Substitutions in a nanobody against a DUF2796 domain-containing protein

Target, the DUF2796 domain-containing protein from Paraferrimonas sedimenticola: MVKLGSLKSVDKSNSTMQLFKILAVLSAGLFTHSAIACGNHDLAHMDMALEGQRLDISLSVPADSLVHAGHQDSHAAIATAKSLLEDPSQTFAIPANAQCQPVRVQPDWNDIDHKHADGHMHVDVTVRYQFTCDNPEQLTDVSVRLFEHFDALSKVKVQIIDQDSQHQMELNSDSANVALQAE

Starting nanobody, numbered sequentially along its chain: QVQLQESGGGLVQAGGSLRLSCAASGHTFRLLSMGWFRQAPGKEREFVGAISVFFGDTSYADSVKDRFTISRDNAKNTVYLEMNNLKPEDTAVYYCAASRSLRTIMNPDDPRLYWGQGTQVTVSS

The structures, and every verdict on whether binding rises, falls or holds, are computed rather than measured.

1. Q: How does predicted binding shift, if at all, when the starting nanobody, our reference, receives L102F and N107S? A: It shifts downward. In CDR3, Leu102 rests against the target's Glu51, Arg54 and Asp56, while Asn107 has no lasting contact. The variant cannot be placed reliably on the target, and neither the larger ring nor the shortened polar side chain can be blamed alone.

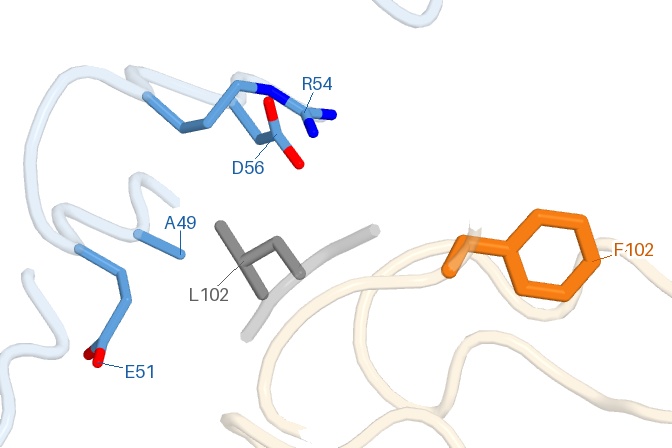
L102F near target Ala49, Glu51, Arg54 and Asp56, overlaid on the reference pose, with the old side chain gray, the new one orange and target residues blue. Dashes in these pictures mark polar contacts in a single prediction; the description keeps to bonds found in a majority of the models.

2. Q: Do T28L and F55L reduce predicted binding? A: Yes, they reduce it. Thr28 in CDR1 only grazes target Ile161 to Gln163 and Gln166, but Phe55 in CDR2 covers the target's Asp56, Ile57, Ser58, Arg128 and Gln130. The variant's position is uncertain. Leucine may be a poor replacement for a broad ring across these strands, though T28L could also contribute.

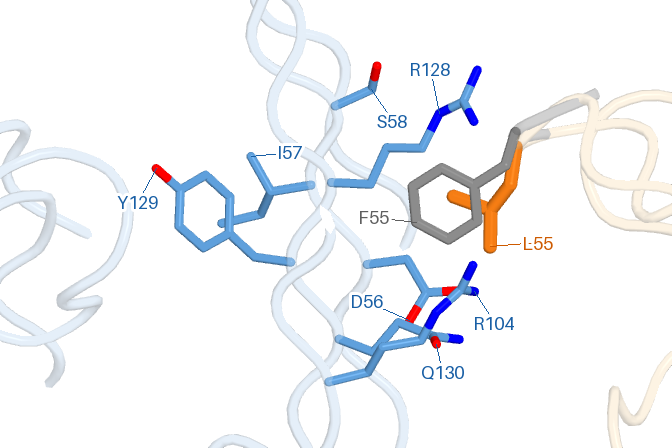
F55L overlaid on the reference pose, near target Asp56, Ile57, Ser58, Arg128 and Gln130.

3. Q: What do F55R and R103Y do to predicted affinity? A: They reduce it, and no dependable complex emerges. Arg103 in CDR3 only brushes target Arg54, whereas Phe55 is well engaged. Replacing its ring with a positive charge beside target Arg128 is plausibly unfavorable, but the substitutions are not separated. The starting design remains the reference.

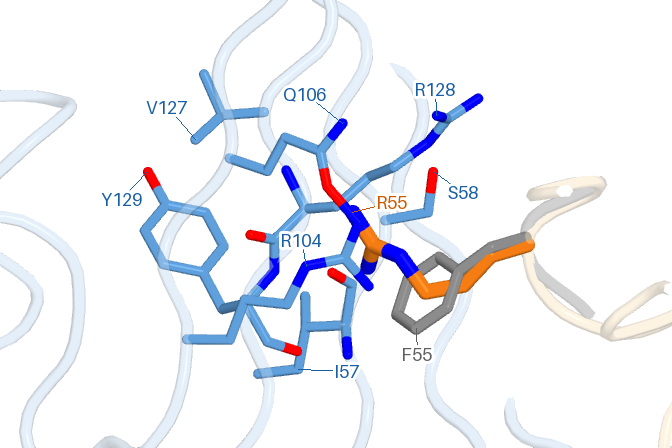
F55R overlaid on the reference pose, near target Ser58, Arg104, Gln106 and Arg128.

4. Q: How does predicted binding shift with F29R? A: It shifts upward. Phe29 in CDR1 has no lasting contact, but Arg29 forms a salt bridge with target Asp47 and lies against Gln159. The nanobody repositions: its Arg30 gives up Asp47 and meets target Gln166, its Leu31 leaves Ile161 and Asp162, and its Leu32 settles against Ala49 and Ile161. Reaching Asp47 from position 29 apparently permits a better fit. This variant becomes the reference.

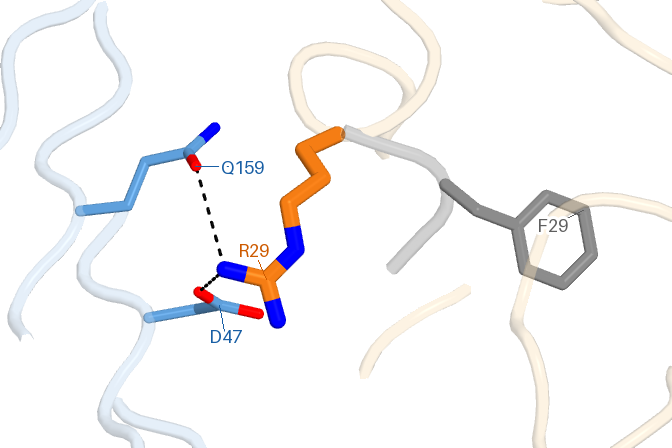
F29R with target Asp47 and Gln159, the previous binder overlaid on the variant's pose.

5. Q: Do R29K and L102H reduce predicted binding? A: Yes, sharply, and the variant's placement is unreliable. Arg29 bridges to target Asp47, while Leu102 now touches target Ala49, Glu51, Arg54 and Asp56 and hydrogen-bonds to Glu51 through its backbone. Lysine keeps the charge but lacks arginine's forked hydrogen-bonding group, and histidine puts polarity in place of a hydrophobic surface. Either could matter.

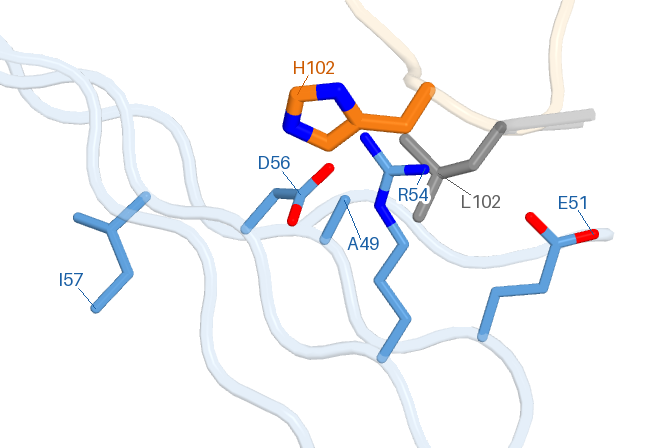
L102H among target Ala49, Glu51, Arg54, Asp56 and Ile57.

6. Q: What do L32F and L102K do to predicted affinity? A: They reduce it greatly, leaving no trustworthy binding geometry. Leu32 in CDR1 sits against target Ala49 and Ile161, where a ring may be too bulky. Lys102 might seem suited to target Glu51 and Asp56, but Arg54 is there too, and this patch may prefer nonpolar cover. The two effects cannot be told apart.

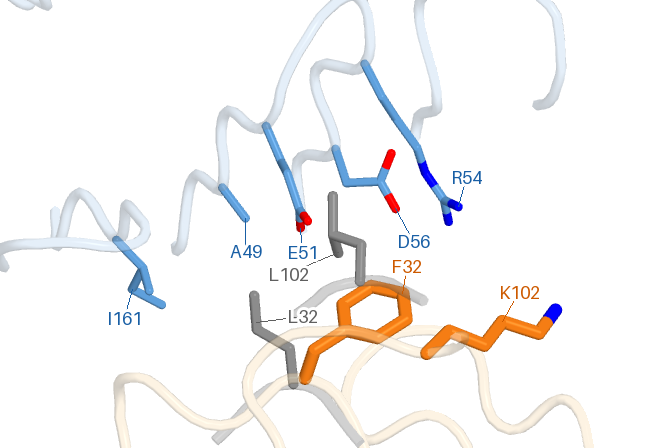
L32F and L102K overlaid on the reference pose, near target Ala49, Glu51, Arg54, Asp56 and Ile161.

7. Q: How does predicted binding shift with R30Y and F55E? A: It shifts far downward. In the reference, Arg30 touches target Gln166, and Phe55 spreads over target Arg104, Gln106, Arg128, Tyr129 and Gln130. The variant has no well-defined seat. Glutamate could in principle pair with those arginines, but it sacrifices the ring's flat surface. Tyr30 may also play a part.

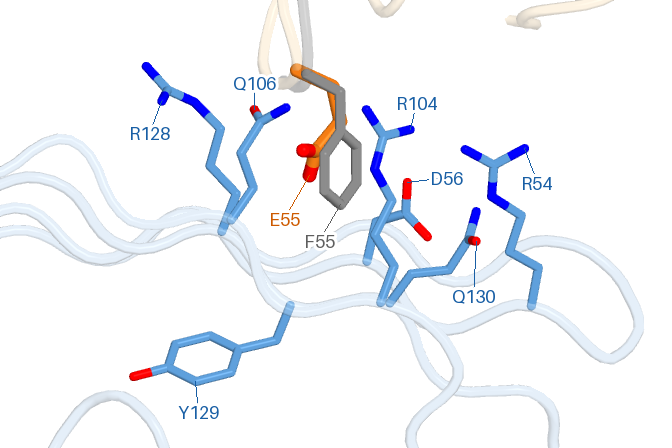
F55E overlaid on the reference pose, near target Arg104, Gln106, Arg128, Tyr129 and Gln130.

8. Q: Do R30L and F54P reduce predicted binding? A: Yes, severely, and the variant cannot be positioned with any certainty. The nanobody's Phe54, in CDR2, lies over target Asp47, Ala49, Asp56, Ile57 and Ser58, and its backbone hydrogen-bonds to Arg128. Proline removes the aromatic ring and constrains the backbone, a likely cost, although replacing Arg30 beside target Gln166 may add to it.

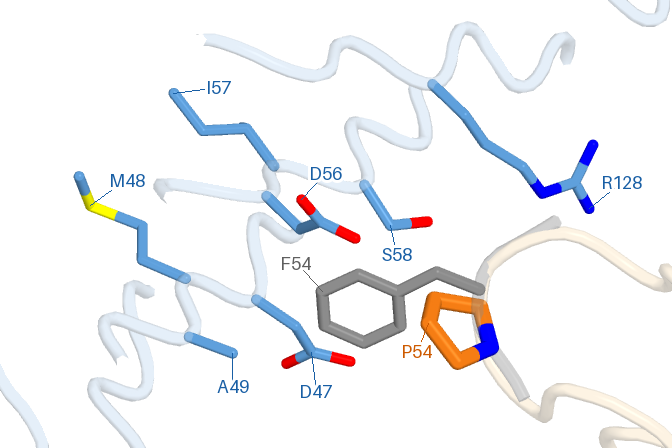
F54P overlaid on the reference pose, near target Asp47, Ala49, Asp56, Ser58 and Arg128.

9. Q: What do L32F and F54Y do to predicted affinity? A: They reduce it greatly, with no reliable complex to inspect. The nanobody's Leu32 and Phe54 both touch target Ala49, so enlarging both may crowd that spot. L32F is shared with variant 6, which makes it a suspect, but tyrosine's added hydroxyl is not cleared.

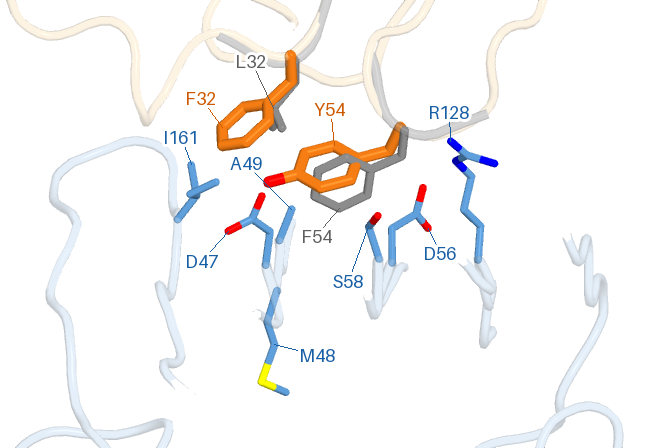
L32F and F54Y overlaid on the reference pose, near target Asp47, Ala49, Asp56, Ser58 and Ile161.

10. Q: How does predicted binding shift with R30M and I105R? A: It shifts far upward. Position 30 trades arginine's contact with target Gln166 for methionine's with Ile161, a natural hydrophobic match. Position 105 in CDR3 has no lasting contact before or after. Elsewhere, the nanobody's Arg100 gains a hydrogen bond to the backbone of target Asp162 and its Arg103 a salt bridge with Glu51, while its Phe54 leaves Ala49. Credit cannot be divided, and both substitutions enter the reference.

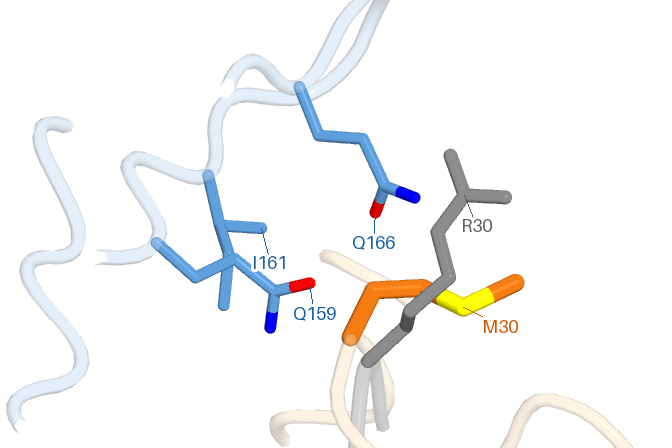
R30M with target Gln159, Ile161 and Gln166, the previous binder overlaid on the variant's pose.

11. Q: Does S101I reduce predicted binding? A: Yes, by a wide margin. Ser101 in CDR3 hydrogen-bonds to target Glu51, whereas isoleucine has no hydroxyl and merely skims Glu51 and Gln163. Arg100 gains contact with target Gln163 but loses its bond to the Asp162 backbone, and Met30 leaves target Ile161. A small hydrogen-bond donor seems to help seat the loop.

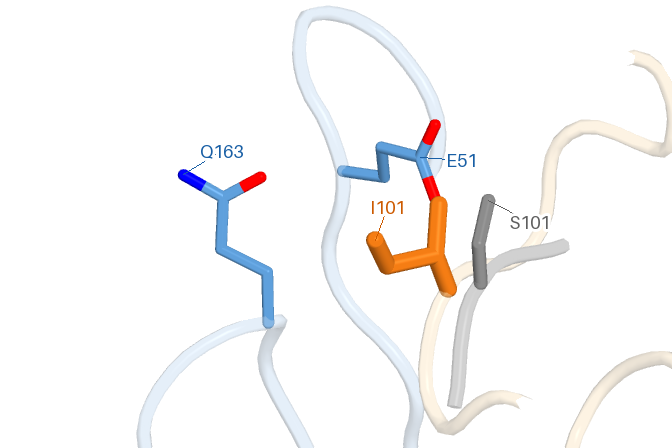
S101I beside target Glu51 and Gln163.

12. Q: What does R100P do to predicted affinity? A: It reduces it greatly. Arg100 reaches the backbone of target Asp162 and Ser165 with hydrogen bonds, while Pro100 manages only a bond from its own backbone to target Gln166. The nanobody's Met30, Phe54 and Leu102 also lose target Ile161, Ile57 and Glu51, respectively. Removing the long donor and stiffening CDR3 probably unsettles the wider interface.

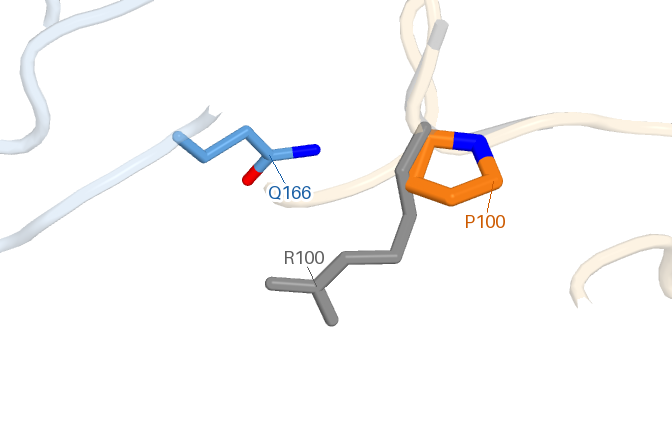
R100P beside target Gln166.

13. Q: How does predicted binding shift with L31P and L102F? A: It shifts far downward. Phe102 keeps leucine's contacts with target Ala49, Glu51, Arg54 and Asp56, but not the backbone hydrogen bond to Glu51. Position 31 has no lasting contact either way, yet nearby Arg29 loses its salt bridge with target Asp47. Proline may distort CDR1, though this pairing does not prove it.

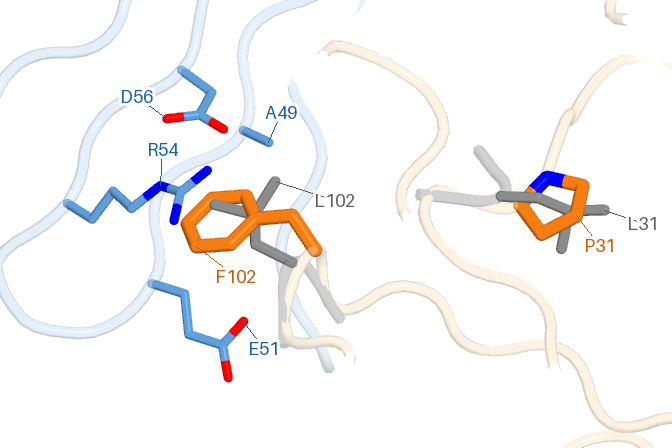
L31P and L102F, with target Ala49, Glu51, Arg54 and Asp56.

14. Q: Do L102A and R103K reduce predicted binding? A: Yes, they reduce it. Ala102 keeps the backbone hydrogen bond to target Glu51 but loses leucine's contacts with Ala49, Glu51, Arg54 and Asp56. Lys103 preserves the salt bridge with Glu51 and also leans against it. The missing bulk at 102 is the likelier cause, though it is not isolated.

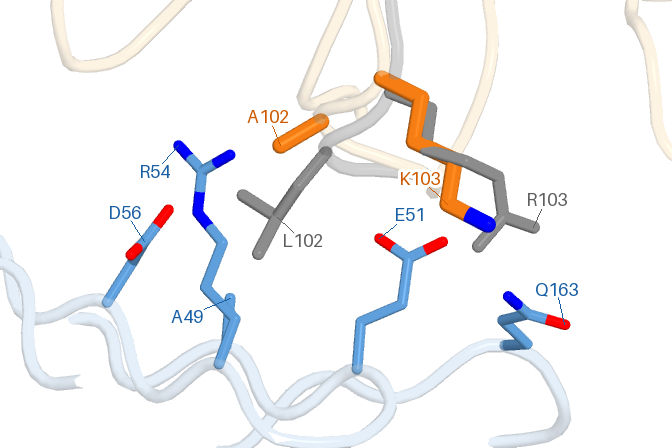
L102A and R103K near target Ala49, Glu51, Arg54, Asp56 and Gln163.

15. Q: What does F55E alone do to predicted affinity? A: It reduces it greatly, and the nanobody's placement becomes uncertain. The substitution is thus harmful without R30Y, its partner in variant 7. Together with the leucine and arginine variants, this suggests that target Arg104, Gln106 and Arg128 to Gln130 favor a flat ring. Arginines can stack against aromatics, so they need not call for an acid.

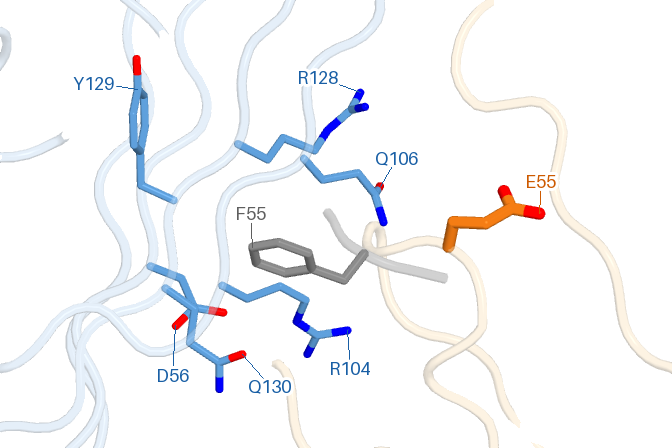
F55E overlaid on the reference pose, near target Asp56, Arg104, Gln106, Arg128 and Gln130.

16. Q: How does predicted binding shift with S52G and L102F? A: It shifts upward. Phe102 again covers target Ala49, Glu51, Arg54 and Asp56 without the backbone bond, and position 52 in CDR2 has no lasting contact as serine or glycine. The nanobody's Phe54 trades target Ile57 for closer contact with Arg128, and its Leu32 leaves Ala49. Its Arg100 now rests against Asp162 and Gln163 but loses the bond to the Asp162 backbone. Glycine may let CDR2 adjust, but since L102F also appears in variants 1 and 13, the gain can only be assigned to the pair. Both are kept.

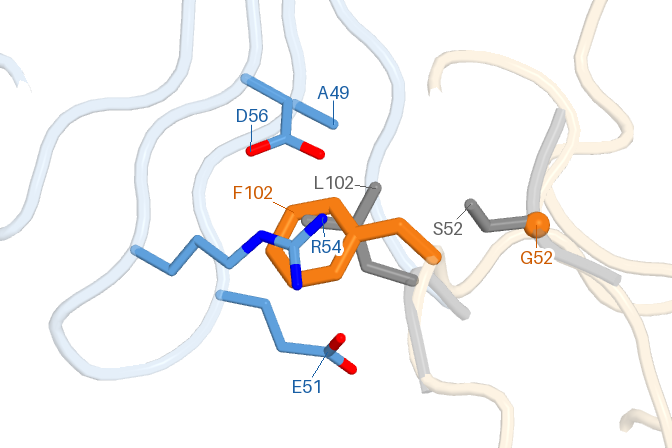
S52G and L102F, with target Ala49, Glu51, Arg54 and Asp56.

Variant 16 is the best design overall. It carries F29R, R30M, S52G, L102F and I105R, has a confidently modelled interface, and is predicted to bind far better than the start.

Final sequence: QVQLQESGGGLVQAGGSLRLSCAASGHTRMLLSMGWFRQAPGKEREFVGAIGVFFGDTSYADSVKDRFTISRDNAKNTVYLEMNNLKPEDTAVYYCAASRSFRTRMNPDDPRLYWGQGTQVTVSS

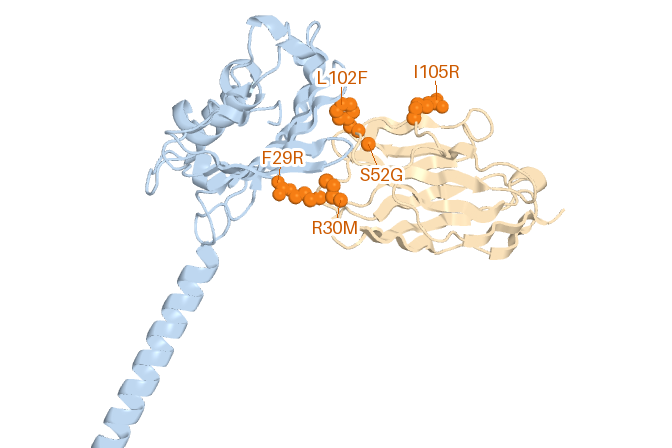
The whole final complex, with the target pale blue, the nanobody pale orange and the side chains that differ from the start as orange spheres.

The predictions favor a binder that lays hydrophobic side chains across the target's strands and ties them down with polar contacts. In CDR1, that means arginine at 29 for target Asp47, and methionine at 30 and leucine at 32 for Ile161. In CDR2, it means phenylalanine at 54 over target Asp56, Ser58 and Arg128, and at 55 over the patch from Arg104 to Gln130. The nanobody's Asp57, never varied, pairs with target Arg104.

In CDR3, the predictions favor arginine at 100 for target Asp162 to Gln166, serine at 101 and a positive charge at 103 for Glu51, and leucine or, in the right context, phenylalanine at 102 over Ala49, Glu51, Arg54 and Asp56. The nanobody's Arg112, also never varied, holds target Gln163 and Asp164. Its Gly52 and Arg105 arrive in favorable pairs, but contacts do not explain their roles.

The clearest things to avoid in the binder are glutamate at 55, proline at 100 and isoleucine at 101. On paired evidence only, the predictions also disfavor other non-aromatic residues at 55, proline at 31 or 54, extra bulk at 32, and small or polar side chains at 102.